Client: What is the target, and where does the binder sit on it?

Consultant: It is a head-tail joining protein. The binder, a nanobody, is modelled against a site made mostly of strands, with some loop residues. All structures and binding effects here are computed predictions, with no experimental measurement behind them.

Client: This is the target sequence: MTTEERLLEELTIDDFRNRLTILYPKAAIDSRGNEIISYREGPIVWAYVEVHATGMSTSNSESHITRKILLVFRYRTDLSPETHFRVNGEIYVPISPPTDACGRHKYTYVECVEEVKNL

And this is the starting nanobody: QVQLVESGGGLVQAGGSLRLSCGASGTIGLIYEMGWYRQASGKQRELVASIYLGGGAEYADSVKGRFTISRDNAKNTVYLQMNSLKPEDTAVYYCKADVLRGGQSYIYWGQGTQVTVSS

Predicted complex (target, then binder):
Amino acid sequence: MTTEERLLEELTIDDFRNRLTILYPKAAIDSRGNEIISYREGPIVWAYVEVHATGMSTSNSESHITRKILLVFRYRTDLSPETHFRVNGEIYVPISPPTDACGRHKYTYVECVEEVKNL
Amino acid sequence: QVQLVESGGGLVQAGGSLRLSCGASGTIGLIYEMGWYRQASGKQRELVASIYLGGGAEYADSVKGRFTISRDNAKNTVYLQMNSLKPEDTAVYYCKADVLRGGQSYIYWGQGTQVTVSS
């Protein structure tokens, strides 16, 4: 059974328990002159969240926790490759395109990752 | 402080092939998306191809079926295989990387490499 088929067959309304904020991206310059992706807050929708992996990486002698999740919510057509998502206070970036599950126009799913500094 | 270095540009006859490479170095967070953009003289910079950390790729309509983007995540390197080149592909090709570091997305650009396709 594919992931898309499982989402369509097994999820019920009770599984959509997380508040997801859609963050529409825009380019900006920060106070130090760096080019960044900023965002404009979009709608809040109910989502199913599935944790796929938690990892650790080290950069410049700092350790970072990464969390990979699958986000699932009602079908939408306003998402782009750079759309960000806020779930439980954390900002996630897509690592795969937002996808219409089996083309059914019922659920959109997207794999995302966040990076949190490990103390 | 990510540096992107492109290579592989040059002069080629129509129908020929080139392979562009772009390596990322420096203080690196999580590079969740890499891509190639091009700018012909007198035109706006346009997306050619981009690739997610998870491997999904997107292409401009004008290059579909002729260009292939790939990445080596262990080396933080992205490649663009350009086949069946046409004079209208002549442009400066820029590498772009989107980097998540400390909860913020940063955009980095390479210096560009010239691709010239003669008829």
């Amino acid at each position: 059974m594919t992931t898309e088929e499982r989402l369509l067959e097994e999820l019920t309304i009770d599984d959509f328990r997380n508040r997801l904020t859609i963050l529409y991206p825009k380019a900006a310059i920060d106070s130090r002159g760096n080019e960044i992706i900023s965002y404009r807050e979009g709608p809040i929708v109910w989502a199913y969240v599935e944790v796929h992996a938690t990892g650790m990486s080290t950069s410049n002698s700092e350790s970072h926790i990464t969390r990979k999740i699958l986000l699932v919510f009602r079908y939408r057509t306003d998402l782009s490759p750079e759309t960000h998502f806020r779930v439980n206070g954390e900002i996630y970036v897509p690592i795969s395109p937002p996808t219409d599950a089996c083309g059914r126009h019922k659920y959109t799913y997207v794999e995302c990752v966040e990076e949190v500094k490990n103390l | 402080q990510v540096q992107l270095v492109e290579s592989g540009g040059g002069l080629v006859q129509a129908g020929g092939s080139l392979r562009l490479s772009c390596g990322a170095s420096g203080t690196i967070g999580l590079i969740y998306e890499m891509g190639w953009y091009r700018q012909a003289s007198g035109k706006q910079r346009e997306l050619v191809a981009s690739i997610y950390l998870g491997g999904g790729a997107e292409y401009a309509d004008s290059v579909k079926g002729r260009f292939t983007i790939s990445r080596d995540n262990a080396k933080n390197t992205v490649y663009l295989q350009m086949n069946s080149l046409k004079p209208e592909d002549t442009a400066v090709y820029y590498c772009k990387a989107d980097v998540l570091r400390g909860g913020q997305s940063y955009i980095y650009w390479g210096q560009g490499t010239q691709v010239t396709v003669s008829s």

How do they meet?

Consultant: Numbering runs sequentially along each chain, without an antibody scheme. The binder's CDR3 pairs backbone to backbone with the target strand from Glu35 to Ile37. CDR2 covers target Pro81 and Pro94 to Pro97, while CDR1 reaches target Asn60, Val93 and Val113. Each step makes one replacement in the reference, meaning the best design so far.

Client: Is the I107Y variant, in CDR3, a stronger or weaker binder than the start?

Consultant: Weaker, by prediction, so the start remains the reference. Binder Ile107 lies against target Glu35, Ile36 and Ile37. Tyrosine keeps the backbone hydrogen bond to Glu35 but trades Ile36 for target Ala27. Hydrogen bonds from binder Ser105 to target His84 and from binder Ile28 to target Ser59 disappear. The ring may be too bulky here.

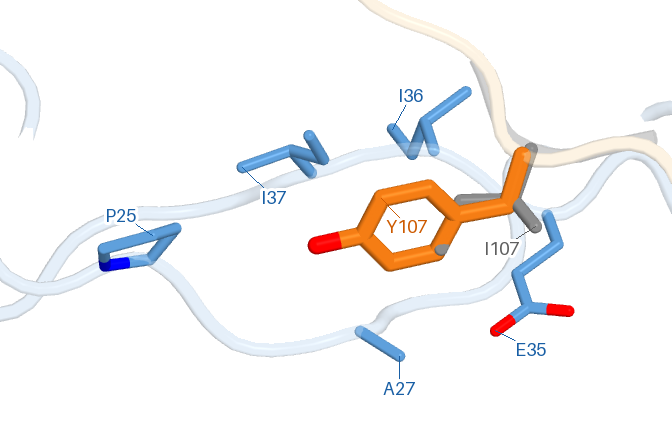
I107Y, with the old side chain gray, the new one orange, and target residues including Ala27, Glu35, Ile36 and Ile37 blue. In every panel, a dashed line is a polar contact in that particular model; the text counts only contacts that most of the models share.

Client: Is D98E, also in CDR3, likely to strengthen binding?

Consultant: No, it is predicted to weaken it greatly and is dropped. Binder Asp98 only grazes target Ile37. The longer glutamate rests against it, but binder Leu30 loses target Val113, binder Leu100 loses target Glu114, and the hydrogen bond to target Ser59 goes. The extra length may unsettle the surrounding fit.

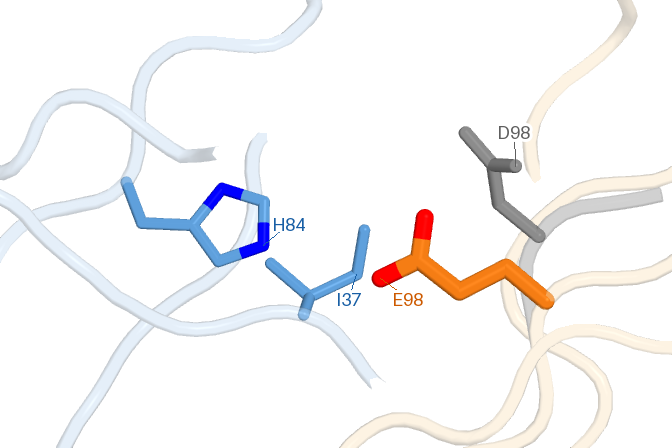
D98E with target Ile37 and His84.

Client: Does L30Q, in CDR1, do anything to binding at all?

Consultant: Yes, it sharply weakens predicted binding, so leucine stays. Binder Leu30 makes a hydrophobic contact with target Val113, which a polar amide would plausibly suit poorly. The variant cannot be placed reliably on the target, so its new contacts are unknown.

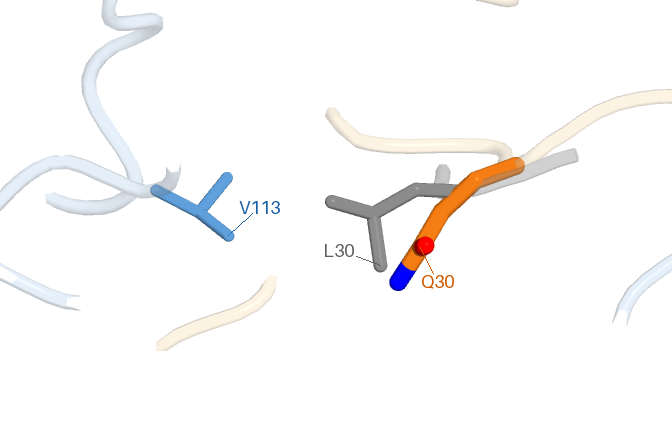
L30Q with target Val113.

Client: For I107V, in which direction does binding move?

Consultant: Upward: predicted binding improves, and this becomes the reference. Valine keeps the backbone bond to target Glu35 and the packing against Glu35 and Ile37, while releasing Ile36. Binder Asp98 now settles against target Ile37 and binder Leu30 reaches target Thr66, although the hydrogen bond to target Ser59 is lost. A smaller side chain that still favors strand geometry may let CDR3 seat better.

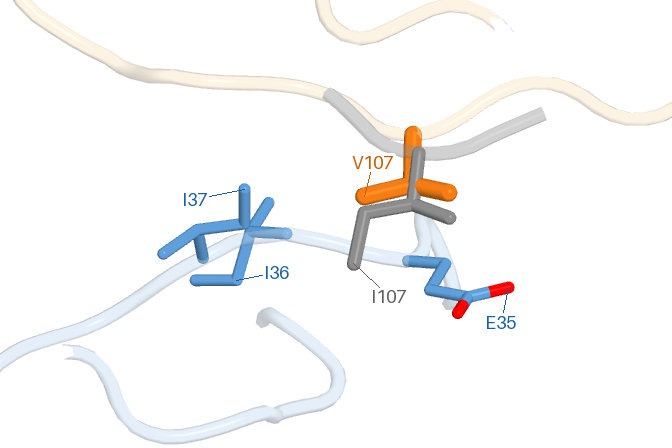
I107V with target Glu35, Ile36 and Ile37.

Client: Is G29F, in CDR1, stronger or weaker than this reference?

Consultant: Neither, it is predicted to be about on par and is not kept. Binder Gly29 skims target His64 and Glu115. Phenylalanine leans on His64, but the neighboring binder residues Ile28 and Leu30 lose their packing with target Ser59 and Thr66. The added contact brings no evident net benefit.

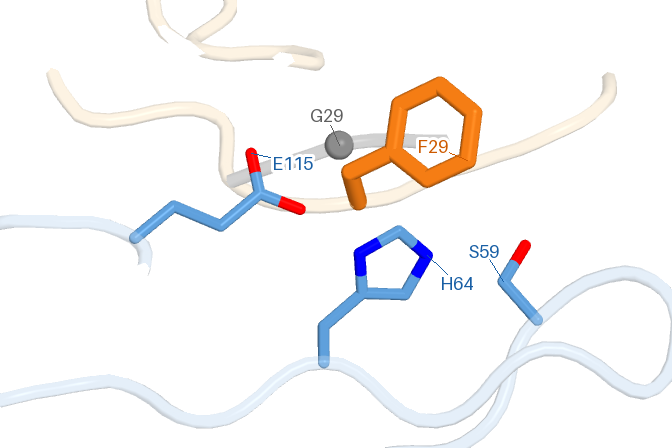
G29F with target Ser59, His64 and Glu115.

Client: Is L100Y, in CDR3, likely to strengthen binding?

Consultant: No, it is expected to weaken it, so leucine remains. Binder Leu100 nestles against target Val93, Glu114 and Glu115. Tyrosine keeps Val93 and reaches target Ile91 but leaves both glutamates. Among other changes, binder Asp98 comes off target Ile37. A long, flat ring seems to fit this patch less well than a branched aliphatic group.

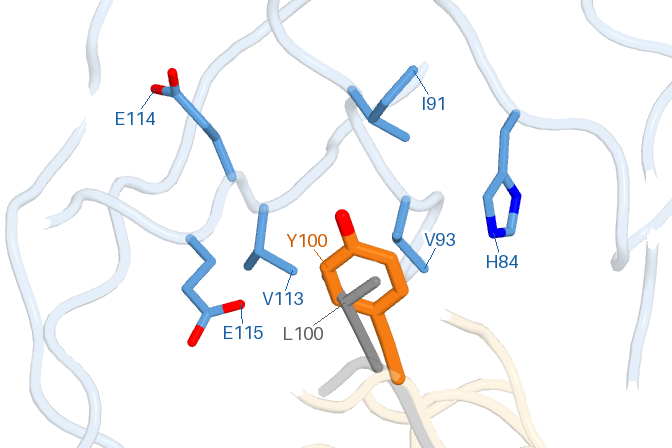
L100Y with target residues including Ile91, Val93, Glu114 and Glu115.

Client: Does D98N do anything to binding?

Consultant: Not really, it is computed to be neutral, and the reference stands. Binder Asp98 touches target Ile37 and sits near the like charge of target Glu82. Asparagine, similar in size but uncharged, hydrogen-bonds to Glu82 instead. That looks favorable, and the contacts do not explain why no gain follows.

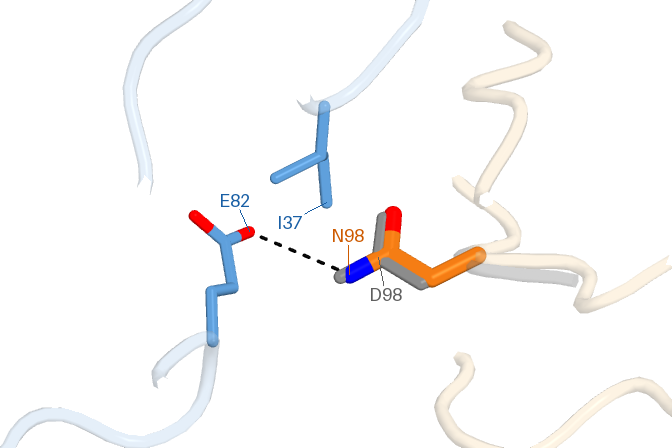
D98N with target Ile37 and Glu82.

Client: For E58I, in CDR2, which way does binding go?

Consultant: Neither way in the predictions, so glutamate stays. Binder Glu58 rests on target Pro81, and isoleucine does the same. This suggests that the contact needs only some hydrocarbon surface, which both side chains offer.

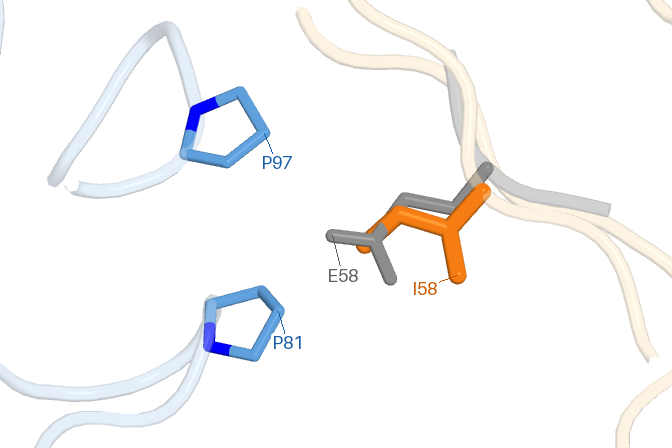
E58I with target Pro81 and Pro97.

Client: Is the E58D variant a stronger or weaker binder than the reference?

Consultant: Neither, it is modelled as about equal and is set aside. The shorter aspartate keeps the charge but only brushes target Pro81, so packing from this position appears to matter little. Both replacements of binder Glu58 also lose the CDR1 contacts with target Ser59 and Thr66, at no evident cost.

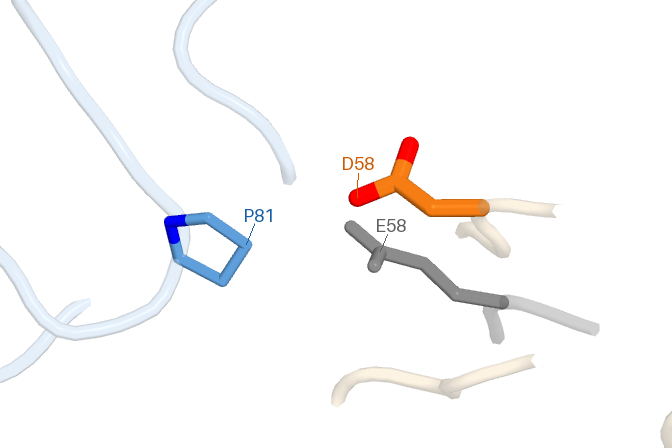
E58D with target Pro81.

Client: Is V107E likely to strengthen binding?

Consultant: No, predicted binding is far weaker, and valine is retained. The backbone bond to target Glu35 survives, but the packing against Glu35 and Ile37 is gone, and the new carboxylate lies near that of Glu35. Repulsion and lost hydrophobic contact probably outweigh gains elsewhere, such as binder Asn76 meeting target Asn60.

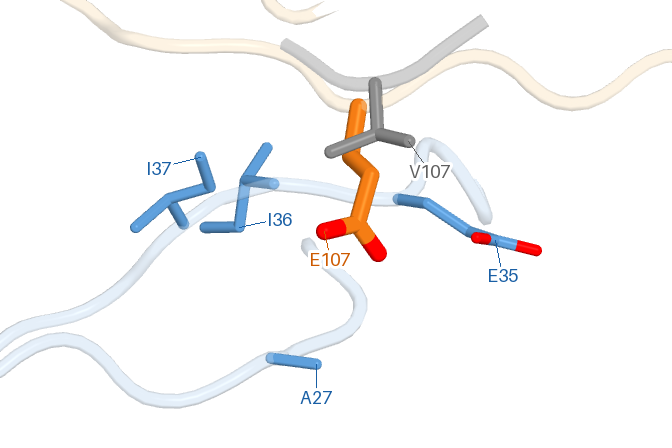
V107E with target Ala27, Glu35, Ile36 and Ile37.

Client: Does G55E, in CDR2, affect binding at all?

Consultant: Not really, the prediction is neutral, so glycine stays. Binder Gly55 hardly reaches target Ile95, and glutamate merely skirts Ile95, Ser96 and Pro97. Elsewhere, binder Tyr52 gains a hydrogen bond to the backbone of target Pro81, while binder Lys96 loses its salt bridge to target Glu82. Such changes may offset one another.

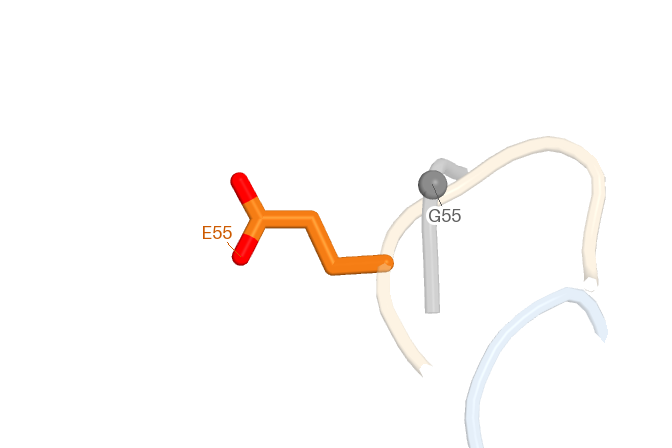
G55E, with no target residue close enough to be drawn.

Client: For Y52F, also in CDR2, what is the direction of any change?

Consultant: No change in binding is predicted, and tyrosine is kept. Both rings cover target Pro81, Pro94, Ile95, Ser96 and Pro97. Aromatic rings commonly stack well against prolines, so the ring probably does the work and the hydroxyl looks dispensable.

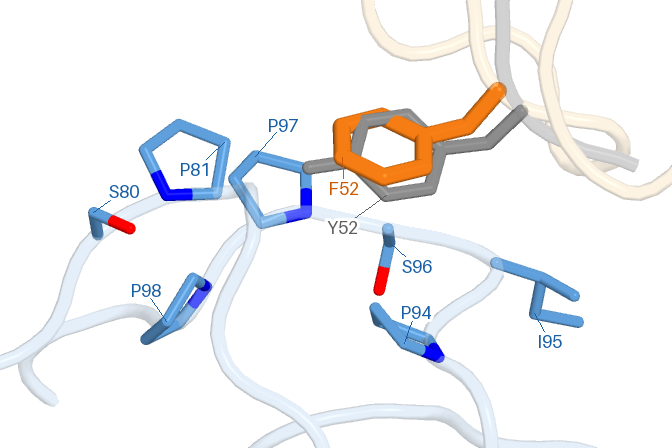
Y52F with target residues including Pro81 and Pro94 to Pro98.

Client: Does T27I, in CDR1, make a stronger or weaker binder?

Consultant: Neither, it is computed to be level with the reference and is not adopted. In the reference, binder Thr27 has only a glancing contact with target Glu62. Isoleucine hydrogen-bonds to target Ser59 through its backbone, while binder Ile28 loses its packing there. The more hydrophobic side chain seems to find nothing to grip.

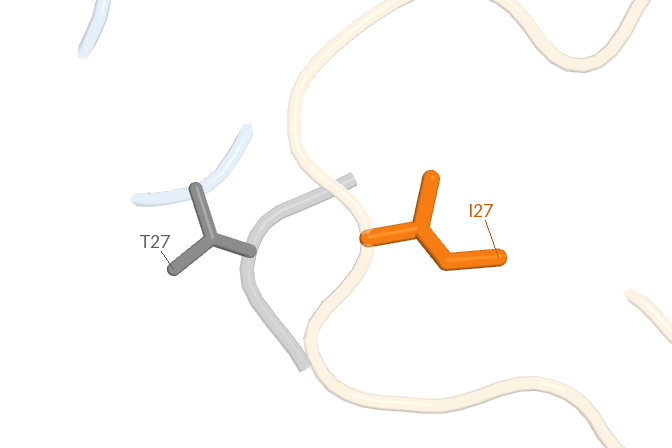
T27I, with the old binder laid onto the new pose and no target residue close enough to be drawn.

Client: Is E33L, in CDR1, likely to strengthen binding?

Consultant: Yes, the predictions favor it, and it joins I107V in the new reference. Binder Glu33 holds a negative charge close to target Glu82. Leucine removes that charge and fits against target Pro81, although binder Leu30 loses target Thr66. Relief of repulsion and new hydrophobic packing may both help, and this replacement cannot separate them.

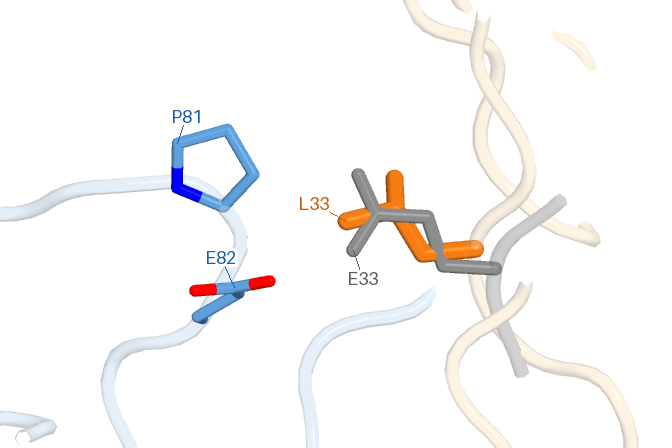
E33L with target Pro81 and Glu82.

Client: Does D98F do anything to binding?

Consultant: Yes, it weakens modelled binding, so aspartate stays. In this reference, binder Asp98 contacts target Ile37 and Glu82. Phenylalanine touches both and removes the like charge, but the salt bridge from binder Lys96 to target Glu82 breaks. That bridge also vanishes in neutral steps, so it may not be the whole cause. Taken with D98E and D98N, the result suggests that a short side chain matters more here than charge.

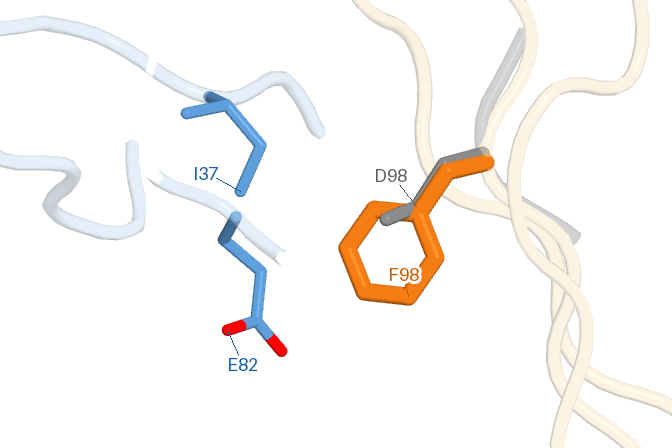
D98F with target Ile37 and Glu82.

Client: For S105W, in CDR3, which way does binding move?

Consultant: Downward: predicted binding deteriorates, and serine is retained. Binder Ser105 pairs with the backbone of target Ile37 and hydrogen-bonds to target His84. Tryptophan keeps the pairing, spreads over target Tyr39, His84 and Val93, and hydrogen-bonds to target Glu115 instead. However, the binder shifts, pulling its Leu30 off target Val113 and its Leu100 off target Val93 and Glu114. Both leucines meet target Leu119, apparently a poor exchange.

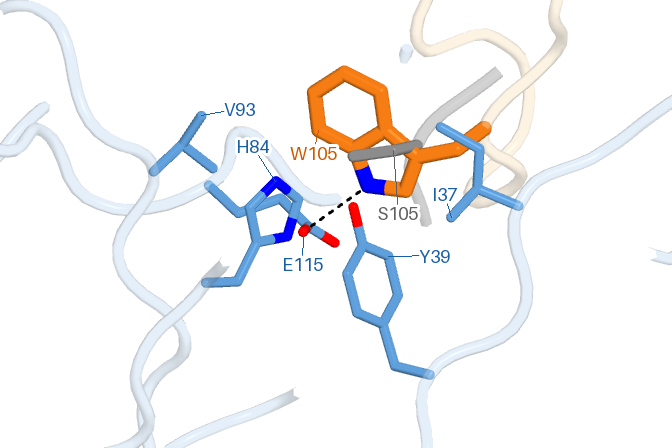
S105W with target Ile37, Tyr39, His84, Val93 and Glu115.

Client: Is S50A, in CDR2, stronger or weaker than the reference?

Consultant: Neither, predicted binding is much the same, and serine stays. Binder Ser50 scarcely meets target Pro81, and alanine has no consistent contact with the target. The hydroxyl seems to contribute little.

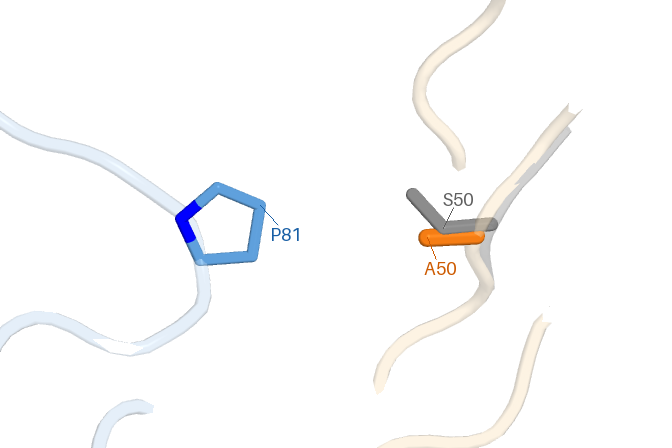
S50A with target Pro81.

Client: Is Y106F, in CDR3, likely to strengthen binding?

Consultant: No, it is expected to be neutral and is not carried forward. Binder Tyr106 lies across target Asn34 and Ile36, and phenylalanine preserves both contacts. The ring alone appears sufficient.

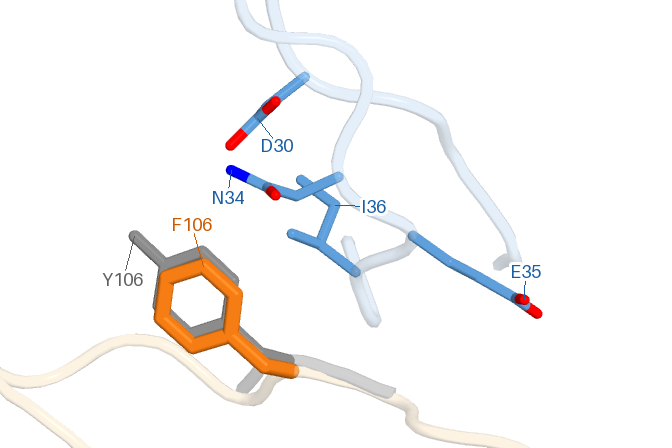
Y106F with target Asp30, Asn34, Glu35 and Ile36.

Client: Does G26H, in CDR1, do anything to binding at all?

Consultant: Not really, it is neutral in the predictions, so glycine remains. The backbone of binder Gly26 hydrogen-bonds to target Asn60, whereas histidine makes no lasting contact. That bond appears to be expendable.

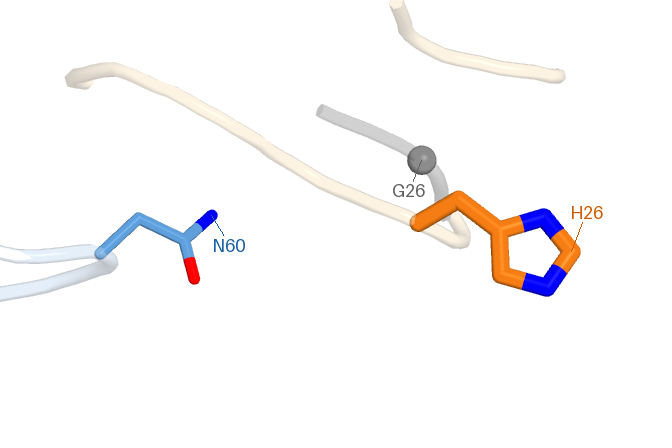
G26H with target Asn60.

Client: Which design comes out best overall?

Consultant: The E33L/I107V variant. It is predicted to bind far better than the start, and its interface is modelled with confidence.

Its sequence is: QVQLVESGGGLVQAGGSLRLSCGASGTIGLIYLMGWYRQASGKQRELVASIYLGGGAEYADSVKGRFTISRDNAKNTVYLQMNSLKPEDTAVYYCKADVLRGGQSYVYWGQGTQVTVSS

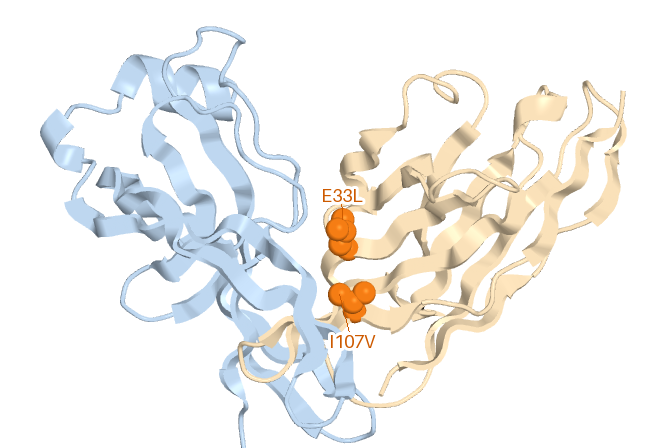
The whole final complex, with the target pale blue, the binder pale orange and the E33L/I107V side chains as orange spheres.

Client: So what does this target want from a binder?

Consultant: The predictions favor a CDR3 that pairs with target Glu35 and Ile37 and carries compact side chains there: valine at binder position 107, serine at 105, and a short aspartate or asparagine at 98. They favor keeping binder Leu30 on target Val113 and binder Leu100 on target Val93. Beside target Pro81 and Glu82, they prefer leucine to glutamate at binder position 33.

Aromatic rings at binder positions 52 and 106 cover the target's proline-rich patch and its Ile36, respectively, with tyrosine and phenylalanine serving about equally. The replacements tried at binder positions 26, 27, 29, 50, 55 and 58 make little predicted difference.

On the binder, the predictions argue against acidic side chains at 33 and 107, polar glutamine at 30, and larger side chains at 98, 100, 105 and 107. At those last positions, added bulk tends to cost contacts that the interface already has.